# A nanobody against a Capnocytophaga Fic family protein

The target was a Fic family protein from Capnocytophaga, possibly a single domain of it.

Target sequence: QGVENSRSKTQGVKRQGVKRQGVEKARSNKKEKIIERIIAFCQEPHTLQEIAQELGFSDRYKMKRKYINPLLGDVLQMTSVESKNAPTQKYVVISK

The binder was a 118-residue nanobody, numbered sequentially rather than by an antibody scheme.

Starting binder: QVQLVESGGGLVQAGGSLRLSCAASGSTFRVPGMGWYRQAPGKQRDFLAVIGSDGKTYYADSVKGRFTISRDNAKNTAYLQMNSLKVEDTAVYYCAAVFPPRSLRRYWGQGTQVTVSS

Predicted complex (target, then binder):
């Protein structure tokens, strides 16, 4: 079996062992910090554009998929039932 | 589990000031986001101010410029400095803590009464 032919796999295992622990911890901390800011900002209703601008994201729909959608139903709610993707749709933390 | 204790409420004349404190206790590795809310009798609990673990603050328009939220991370305590108080500010004031994403639950204190007399 060619360990040399699987160099990214062999290098990945060695580097992945150390790198993955550090990368996973760093990514977890970053995601947690972004979510905290969303919760803080959305104590009052805001649109995706406003949230993206406040947090410094250039692609509000990518931000929505990655950070907003997982919070819907438990932490955040939409203020309108009309259109989920309307630019006027706002998001607010669930009270109580 | 987290416990929150509000203090600093009381009776104050309109135009006066009060400083509320919210001490958070319990086992936590991270300093949570902390916020202040109030509820007058027969009304919904209103958001006032929040401060994140990174120190970023947001305020409700109704109190912006009069109320200031701050925190002392060493004491795990949040403060609400309330200036230029009005009779309309009379309410029970609650603090809340928001833990990092794993909990996603908001924890509430028992509240402290603020009464503003004219």
């Amino acid at each position: 079996q060619g360990v040399e032919n699987s160099r990214s796999k062999t290098q990945g295992v060695k580097r992945q062992g150390v790198k993955r622990q550090g990368v996973e911890k760093a990514r977890s901390n970053k995601k947690e910090k972004i979510i905290e800011r969303i919760i803080a900002f959305c104590q009052e209703p805001h649109t995706l554009q406003e949230i993206a601008q406040e947090l410094g994201f250039s692609d509000r729909y990518k931000m929505k998929r990655k950070y907003i959608n997982p919070l819907l139903g438990d932490v955040l709610q939409m203020t309108s039932v009309e259109s989920k993707n309307a630019p006027t749709q706002k998001y607010v933390v669930i009270s109580k | 589990q987290v416990q929150l204790v509000e203090s600093g409420g009381g009776l104050v004349q309109a135009g006066g000031s009060l400083r509320l404190s919210c001490a958070a206790s319990g086992s936590t590795f991270r300093v949570p986001g902390m916020g202040w809310y109030r509820q007058a009798p027969g009304k919904q609990r209103d958001f006032l101010a929040v401060i994140g673990s990174d120190g970023k603050t947001y305020y409700a328009d109704s109190v912006k410029g009069r109320f200031t939220i701050s925190r002392d991370n060493a004491k795990n305590t949040a403060y609400l400095q309330m200036n230029s108080l009005k009779v309309e500010d009379t309410a029970v004031y609650y603090c809340a803590a928001v833990f990092p994403p794993r909990s996603l639950r908001r924890y509430w204190g028992q509240g402290t009464q603020v009464t503003v007399s004219s």

The site centred on the target's helical stretch from Glu32 to Gln43, with Glu44, Glu54, Asp74, Val75 and residues 93 to 96 around it. Every structure and binding outcome here was computed, and none was measured. Each variant carried binder swaps made on the running best, initially the starting design, and was compared with it.

## CDR2 and the flanking loops

In p.Tyr58Ile/p.Tyr59Pro, the outgoing Tyr58 had packed against target Ala40, Phe41 and Glu54 and hydrogen-bonded to Glu54, while Tyr59 had grazed target Glu44. Predicted affinity moved sharply downward. No reliable pose emerged. Isoleucine lacks tyrosine's ring and hydroxyl, and proline may have distorted the backbone.

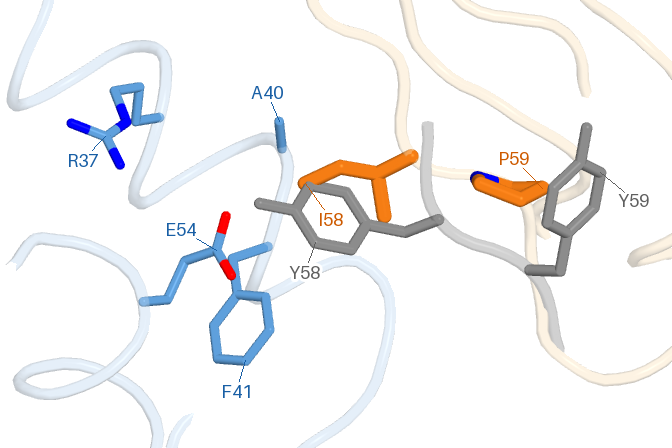
p.Tyr58Ile/p.Tyr59Pro near target Arg37, Ala40, Phe41 and Glu54, with old side chains gray, new ones orange and target residues blue. Only one of the repeated predictions is pictured each time, with dashes for its possible hydrogen bonds; only those that persist from model to model count as bonds in the text.

The pair p.Tyr58Arg/p.Arg106Thr replaced the same Tyr58 and CDR3's Arg106, which had brushed target Gln43, Val93 and Ile94. It was predicted to reduce affinity greatly. Placement became uncertain; arginine could in principle pair with target Glu54, but may have been a poor substitute for a packed ring.

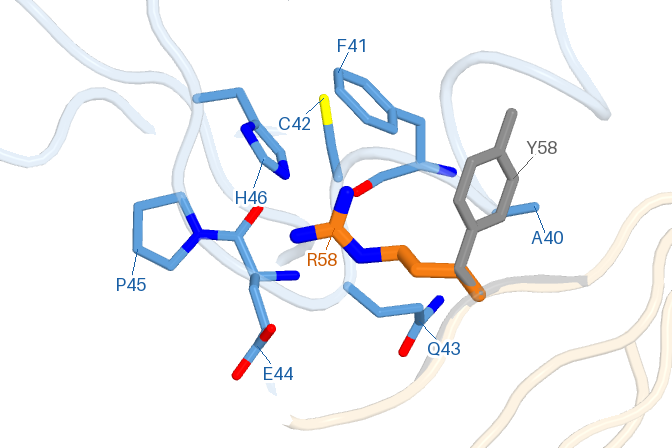
p.Tyr58Arg overlaid on the earlier pose, near target Ala40, Phe41 and Gln43.

With p.Asp54Gly/p.Tyr59Asn, both outgoing residues were peripheral, Asp54 skimming target Arg37 and Tyr59 target Glu44. The variant was likely very detrimental to binding. It had no dependable pose, a loss those faint contacts did not explain.

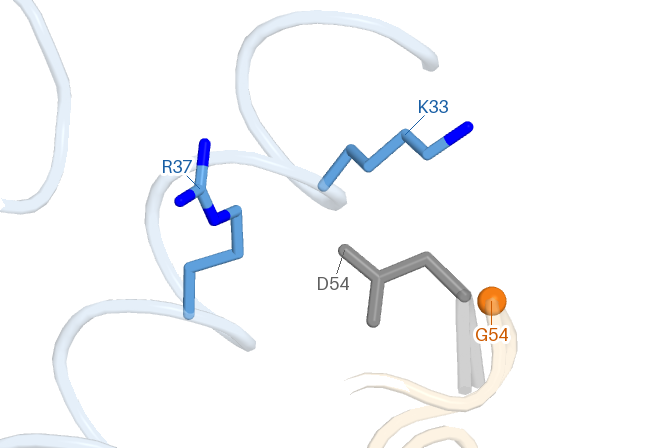
p.Asp54Gly overlaid on the earlier pose, near target Lys33 and Arg37.

The swaps p.Arg30Ile/p.Arg106Asn removed CDR1's salt bridge to target Glu32 and Arg106's light contacts. Modelled affinity fell steeply. The binder could not be placed confidently, perhaps because it had shed positive charge facing an acidic site.

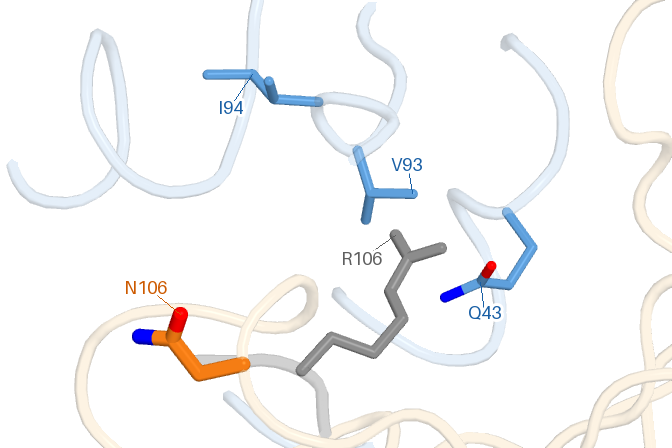
p.Arg106Asn overlaid on the earlier pose, near target Gln43, Val93 and Ile94.

The variant p.Arg30Ser/p.Pro32Leu gave up the same salt bridge and replaced a proline with no stable target contact. It was predicted to enhance affinity and became the running best. Neither new residue touched the target consistently, so contacts left the gain unexplained. Removing proline may have freed CDR1, and the salt bridge appeared dispensable.

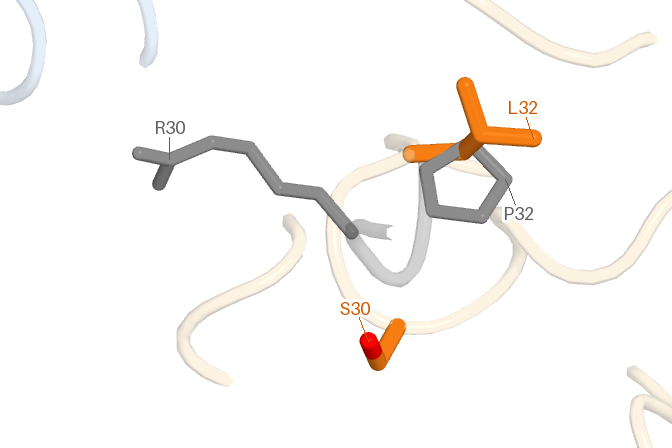
p.Arg30Ser/p.Pro32Leu, with the old binder overlaid on the new pose and no target residue close enough to draw.

## CDR3 and CDR2 on either side of the helix

In p.Asp54Ile/p.Leu104Tyr, Asp54 had grazed target Arg37, and Leu104 had rested against target Asp74 and Val75. The pair was likely detrimental to binding. Tyr104 reached target Ile35, Ile39 and Val75, but Ile54 made no lasting contact. Binder Lys56 and Tyr58 lost touch with target Arg37, so a shift in CDR2 may have outweighed the new packing.

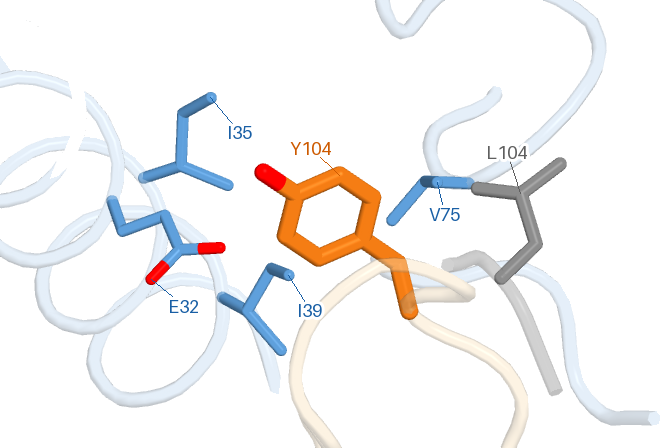
p.Leu104Tyr near target Glu32, Ile35, Ile39 and Val75, with the old binder overlaid on the new pose.

The swaps p.Asp54Gly/p.Tyr58Lys removed that marginal aspartate and Tyr58, which in the running best hydrogen-bonded to target Arg37 as well as Glu54. Predicted affinity dropped heavily. No trustworthy pose remained, again suggesting that a flexible cation could not replace the ring.

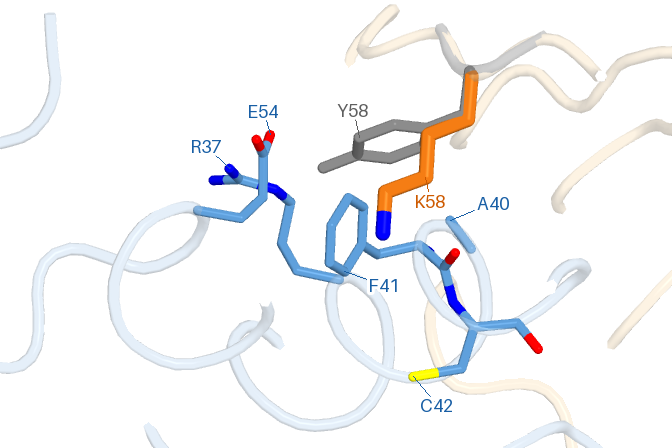
p.Tyr58Lys overlaid on the earlier pose, near target Arg37, Ala40, Phe41 and Glu54.

Before p.Pro101Arg/p.Leu104Ile, Pro101 had packed against target Ile35, and Leu104 against target Asp74 and Val75. The variant was predicted to reduce affinity. Arg101 formed a salt bridge with target Glu32, Ile104 kept only Val75, and binder Tyr58 lost its bond to target Arg37. An exposed charge pair probably did not repay the lost packing.

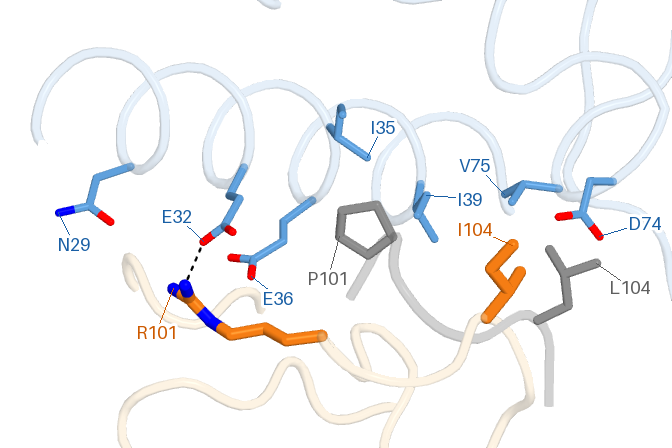
p.Pro101Arg/p.Leu104Ile near target Glu32, Ile35, Asp74 and Val75.

The pair p.Pro101Ser/p.Leu104Val replaced those same packing residues. It was likely unfavourable for binding. Neither newcomer held a target contact, probably for lack of nonpolar reach, and binder Lys56 and Tyr58 lost interactions with target Arg37.

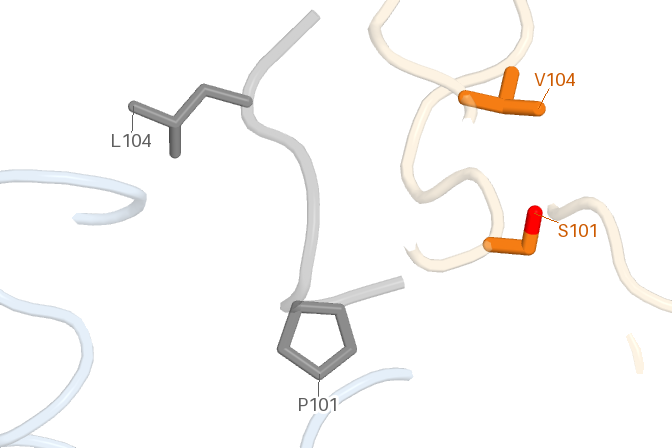
p.Pro101Ser/p.Leu104Val, with the old binder overlaid on the new pose and no target residue close enough to draw.

The variant p.Leu104Glu/p.Arg106Thr removed Leu104's packing and the hydrogen bonds Arg106 now made to the backbone of target Ile94 and Lys96. Computed affinity moved far downward. The pose was unresolved. Glutamate may have been repelled by target Asp74, while threonine lacks arginine's reach.

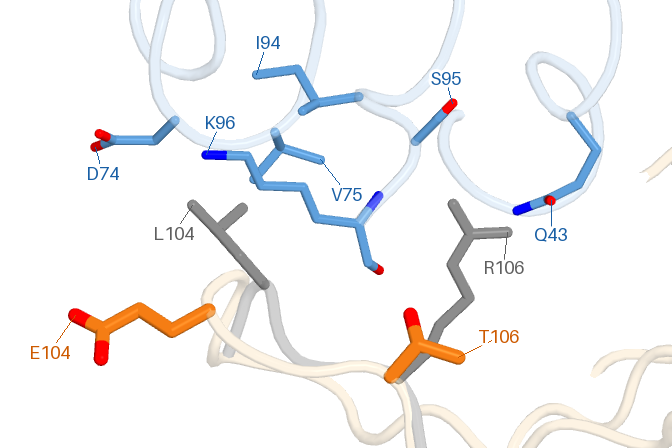
p.Leu104Glu/p.Arg106Thr overlaid on the earlier pose, near target Asp74, Val75, Ile94 and Lys96.

In p.Val50His/p.Tyr59Ser, Val50 had sat against target Ala40 and Gln43, with Tyr59 just reaching target Glu44. The pair was predicted to weaken binding severely. No convincing pose was found. Histidine may have crowded the helix, although every variant lacking Tyr59 had fared similarly.

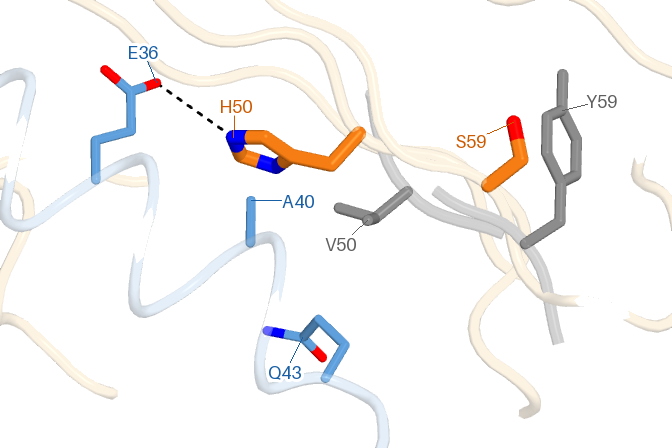
p.Val50His/p.Tyr59Ser near target Glu36, Ala40 and Gln43.

## CDR1 and its neighbours along the helix face

For p.Gly33Leu/p.Leu104Phe, Gly33 had scarcely met target Glu36, and Leu104 had lain on target Asp74 and Val75. The variant was likely beneficial for binding and became the running best. Leu33 covered target Glu36, Ile39 and Ala40, while Phe104 packed against target Glu32, Ile35 and Ile39. Binder Leu32 also gained packing on target Glu32, and Arg106 a hydrogen bond to target Gln43. Burying the helix's nonpolar surface probably helped, but Tyr104 had made similar contacts in a weaker variant, so the ring alone could not be credited.

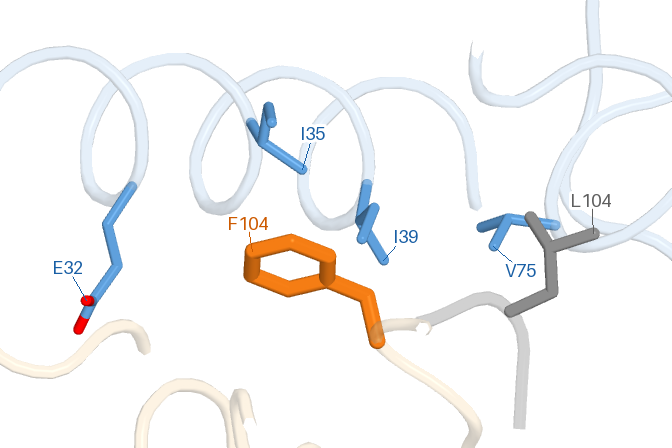
p.Leu104Phe near target Glu32, Ile35, Ile39 and Val75, with the old binder overlaid on the new pose.

The swaps p.Leu32Ala/p.Val50Leu changed a leucine lying on target Glu32 and Glu36 and the valine against target Ala40 and Gln43. Predicted affinity sank markedly. Ala32 only brushed Glu36, while Leu50 kept valine's partners. Binder Tyr58 lost target Glu54, and binder Asp61 approached the like-charged target Glu44. Extra bulk at 50 may have displaced CDR2 as CDR1 lost its grip.

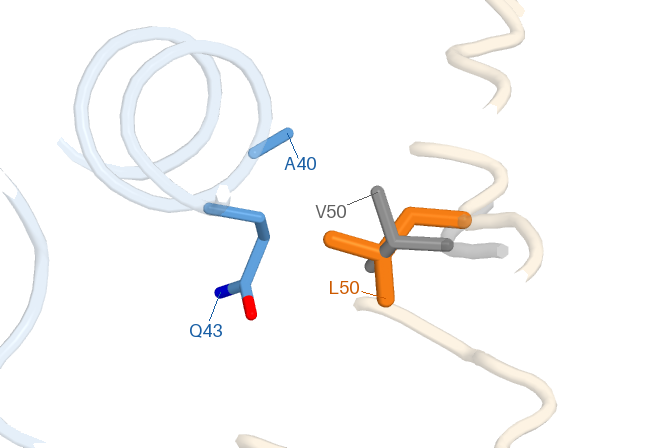
p.Val50Leu beside target Ala40 and Gln43.

The pair p.Leu33Lys/p.Tyr58Gly removed Leu33's cover of target Glu36, Ile39 and Ala40, along with Tyr58's packing and hydrogen bonds. It was predicted to reduce affinity drastically. No credible pose survived, plausibly because lysine brought charge to a largely nonpolar patch and glycine left a gap.

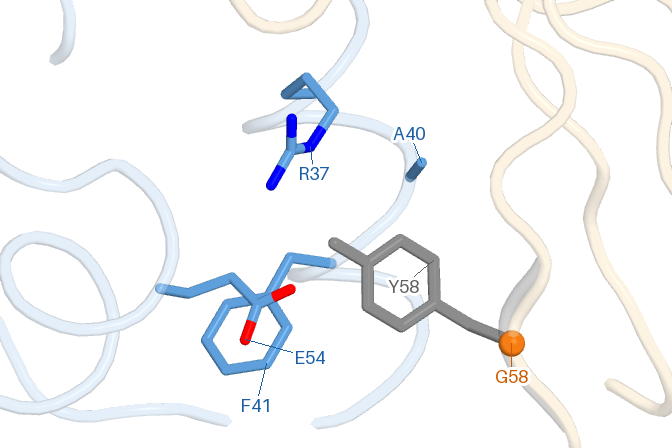
p.Tyr58Gly overlaid on the earlier pose, near target Arg37, Ala40, Phe41 and Glu54.

With p.Leu32Ile/p.Leu33Thr, both CDR1 leucines lying along target Glu32 to Ala40 were replaced. This was likely highly detrimental to binding. Ile32 kept only target Glu36, and Thr33 only target Ala40, although binder Asp54 gained a salt bridge to target Arg37 and left the like-charged Glu36. Side chains branching close to the backbone apparently covered the helix less well.

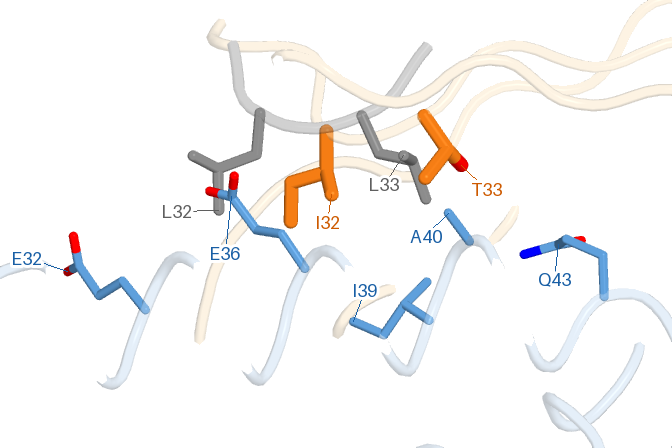
p.Leu32Ile/p.Leu33Thr near target Glu32, Glu36, Ile39 and Ala40.

In p.Ser30Arg/p.Gly52Leu, Ser30 had lacked a regular partner, and CDR2's Gly52 had only grazed target Glu36. Modelled affinity moved upward, making this the running best. Arg30 restored the salt bridge to target Glu32, and Leu52 packed against target Glu36, Arg37 and Ala40. Binder Leu33 gained a backbone hydrogen bond to Glu36, while binder Asp54 no longer sat near that acid. Leucine probably filled space that glycine had left empty.

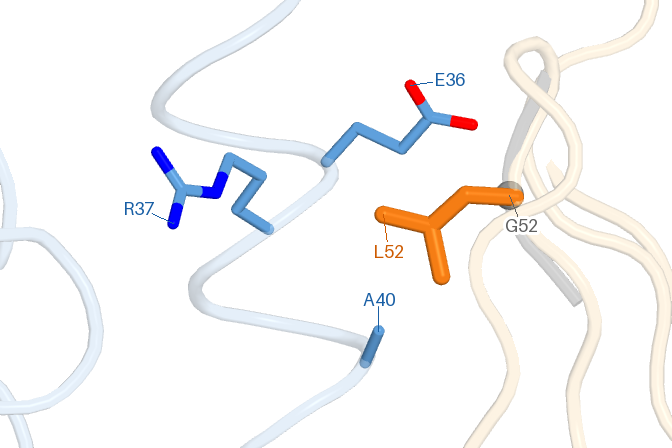
p.Gly52Leu beside target Glu36, Arg37 and Ala40.

The variant p.Arg30Pro/p.Val31Ile removed that salt bridge and changed a valine with no persistent target contact. It was predicted to roughly preserve affinity, and the running best was retained. Neither new residue engaged the target steadily, though binder Lys56 gained packing on target Arg37. This suggested that the previous gain owed more to Leu52 than to Arg30.

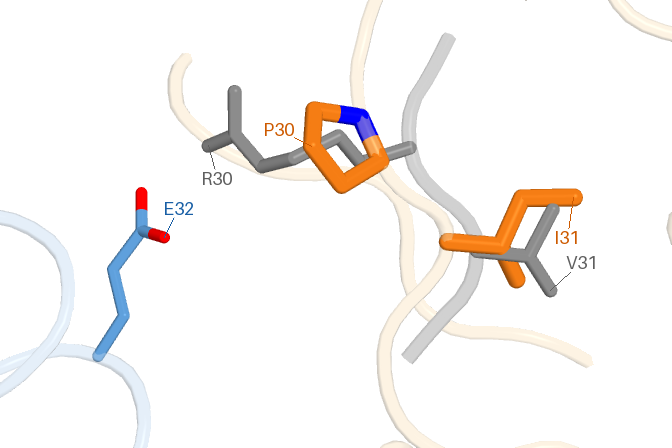
p.Arg30Pro/p.Val31Ile near target Glu32.

## The whole interface

The best design overall carried p.Pro32Leu/p.Gly33Leu/p.Gly52Leu/p.Leu104Phe, with position 30 back at arginine. Its interface was modelled confidently, and it was predicted to bind far better than the start.

Final binder: QVQLVESGGGLVQAGGSLRLSCAASGSTFRVLLMGWYRQAPGKQRDFLAVILSDGKTYYADSVKGRFTISRDNAKNTAYLQMNSLKVEDTAVYYCAAVFPPRSFRRYWGQGTQVTVSS

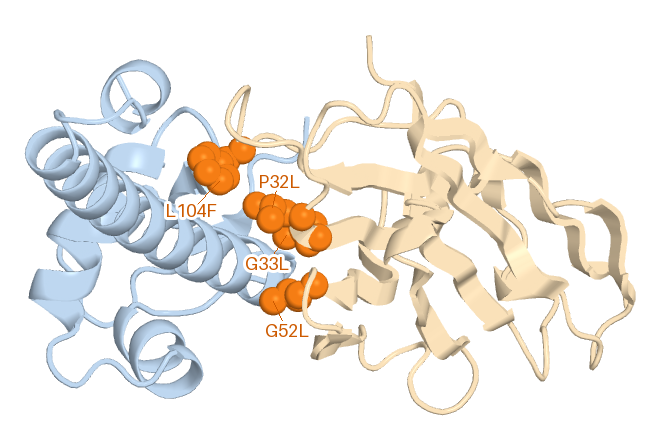
The final complex, with the target pale blue, the binder pale orange and side chains differing from the start as orange spheres.

The predictions favoured nonpolar cover along the target helix from Glu32 to Ala40: leucines at binder positions 32, 33 and 52, phenylalanine at 104 and a compact valine at 50. They also favoured keeping binder Tyr58 against target Ala40, Phe41 and Glu54, and binder Arg106 reaching target Gln43 and the Ile94 backbone. At the edges, binder Tyr37 and Phe47 met target Gln43, while binder Ser53, Lys56 and Arg105 paired with target Glu36, Glu54 and Asp74, respectively; none of these was varied.

Because swaps came in pairs, individual preferences remained inferences. The predictions argued against replacing binder Tyr58, Tyr59, Pro101 or Arg106, enlarging position 50, putting short or charged side chains at 33 or 104, and trading packing for exposed salt bridges.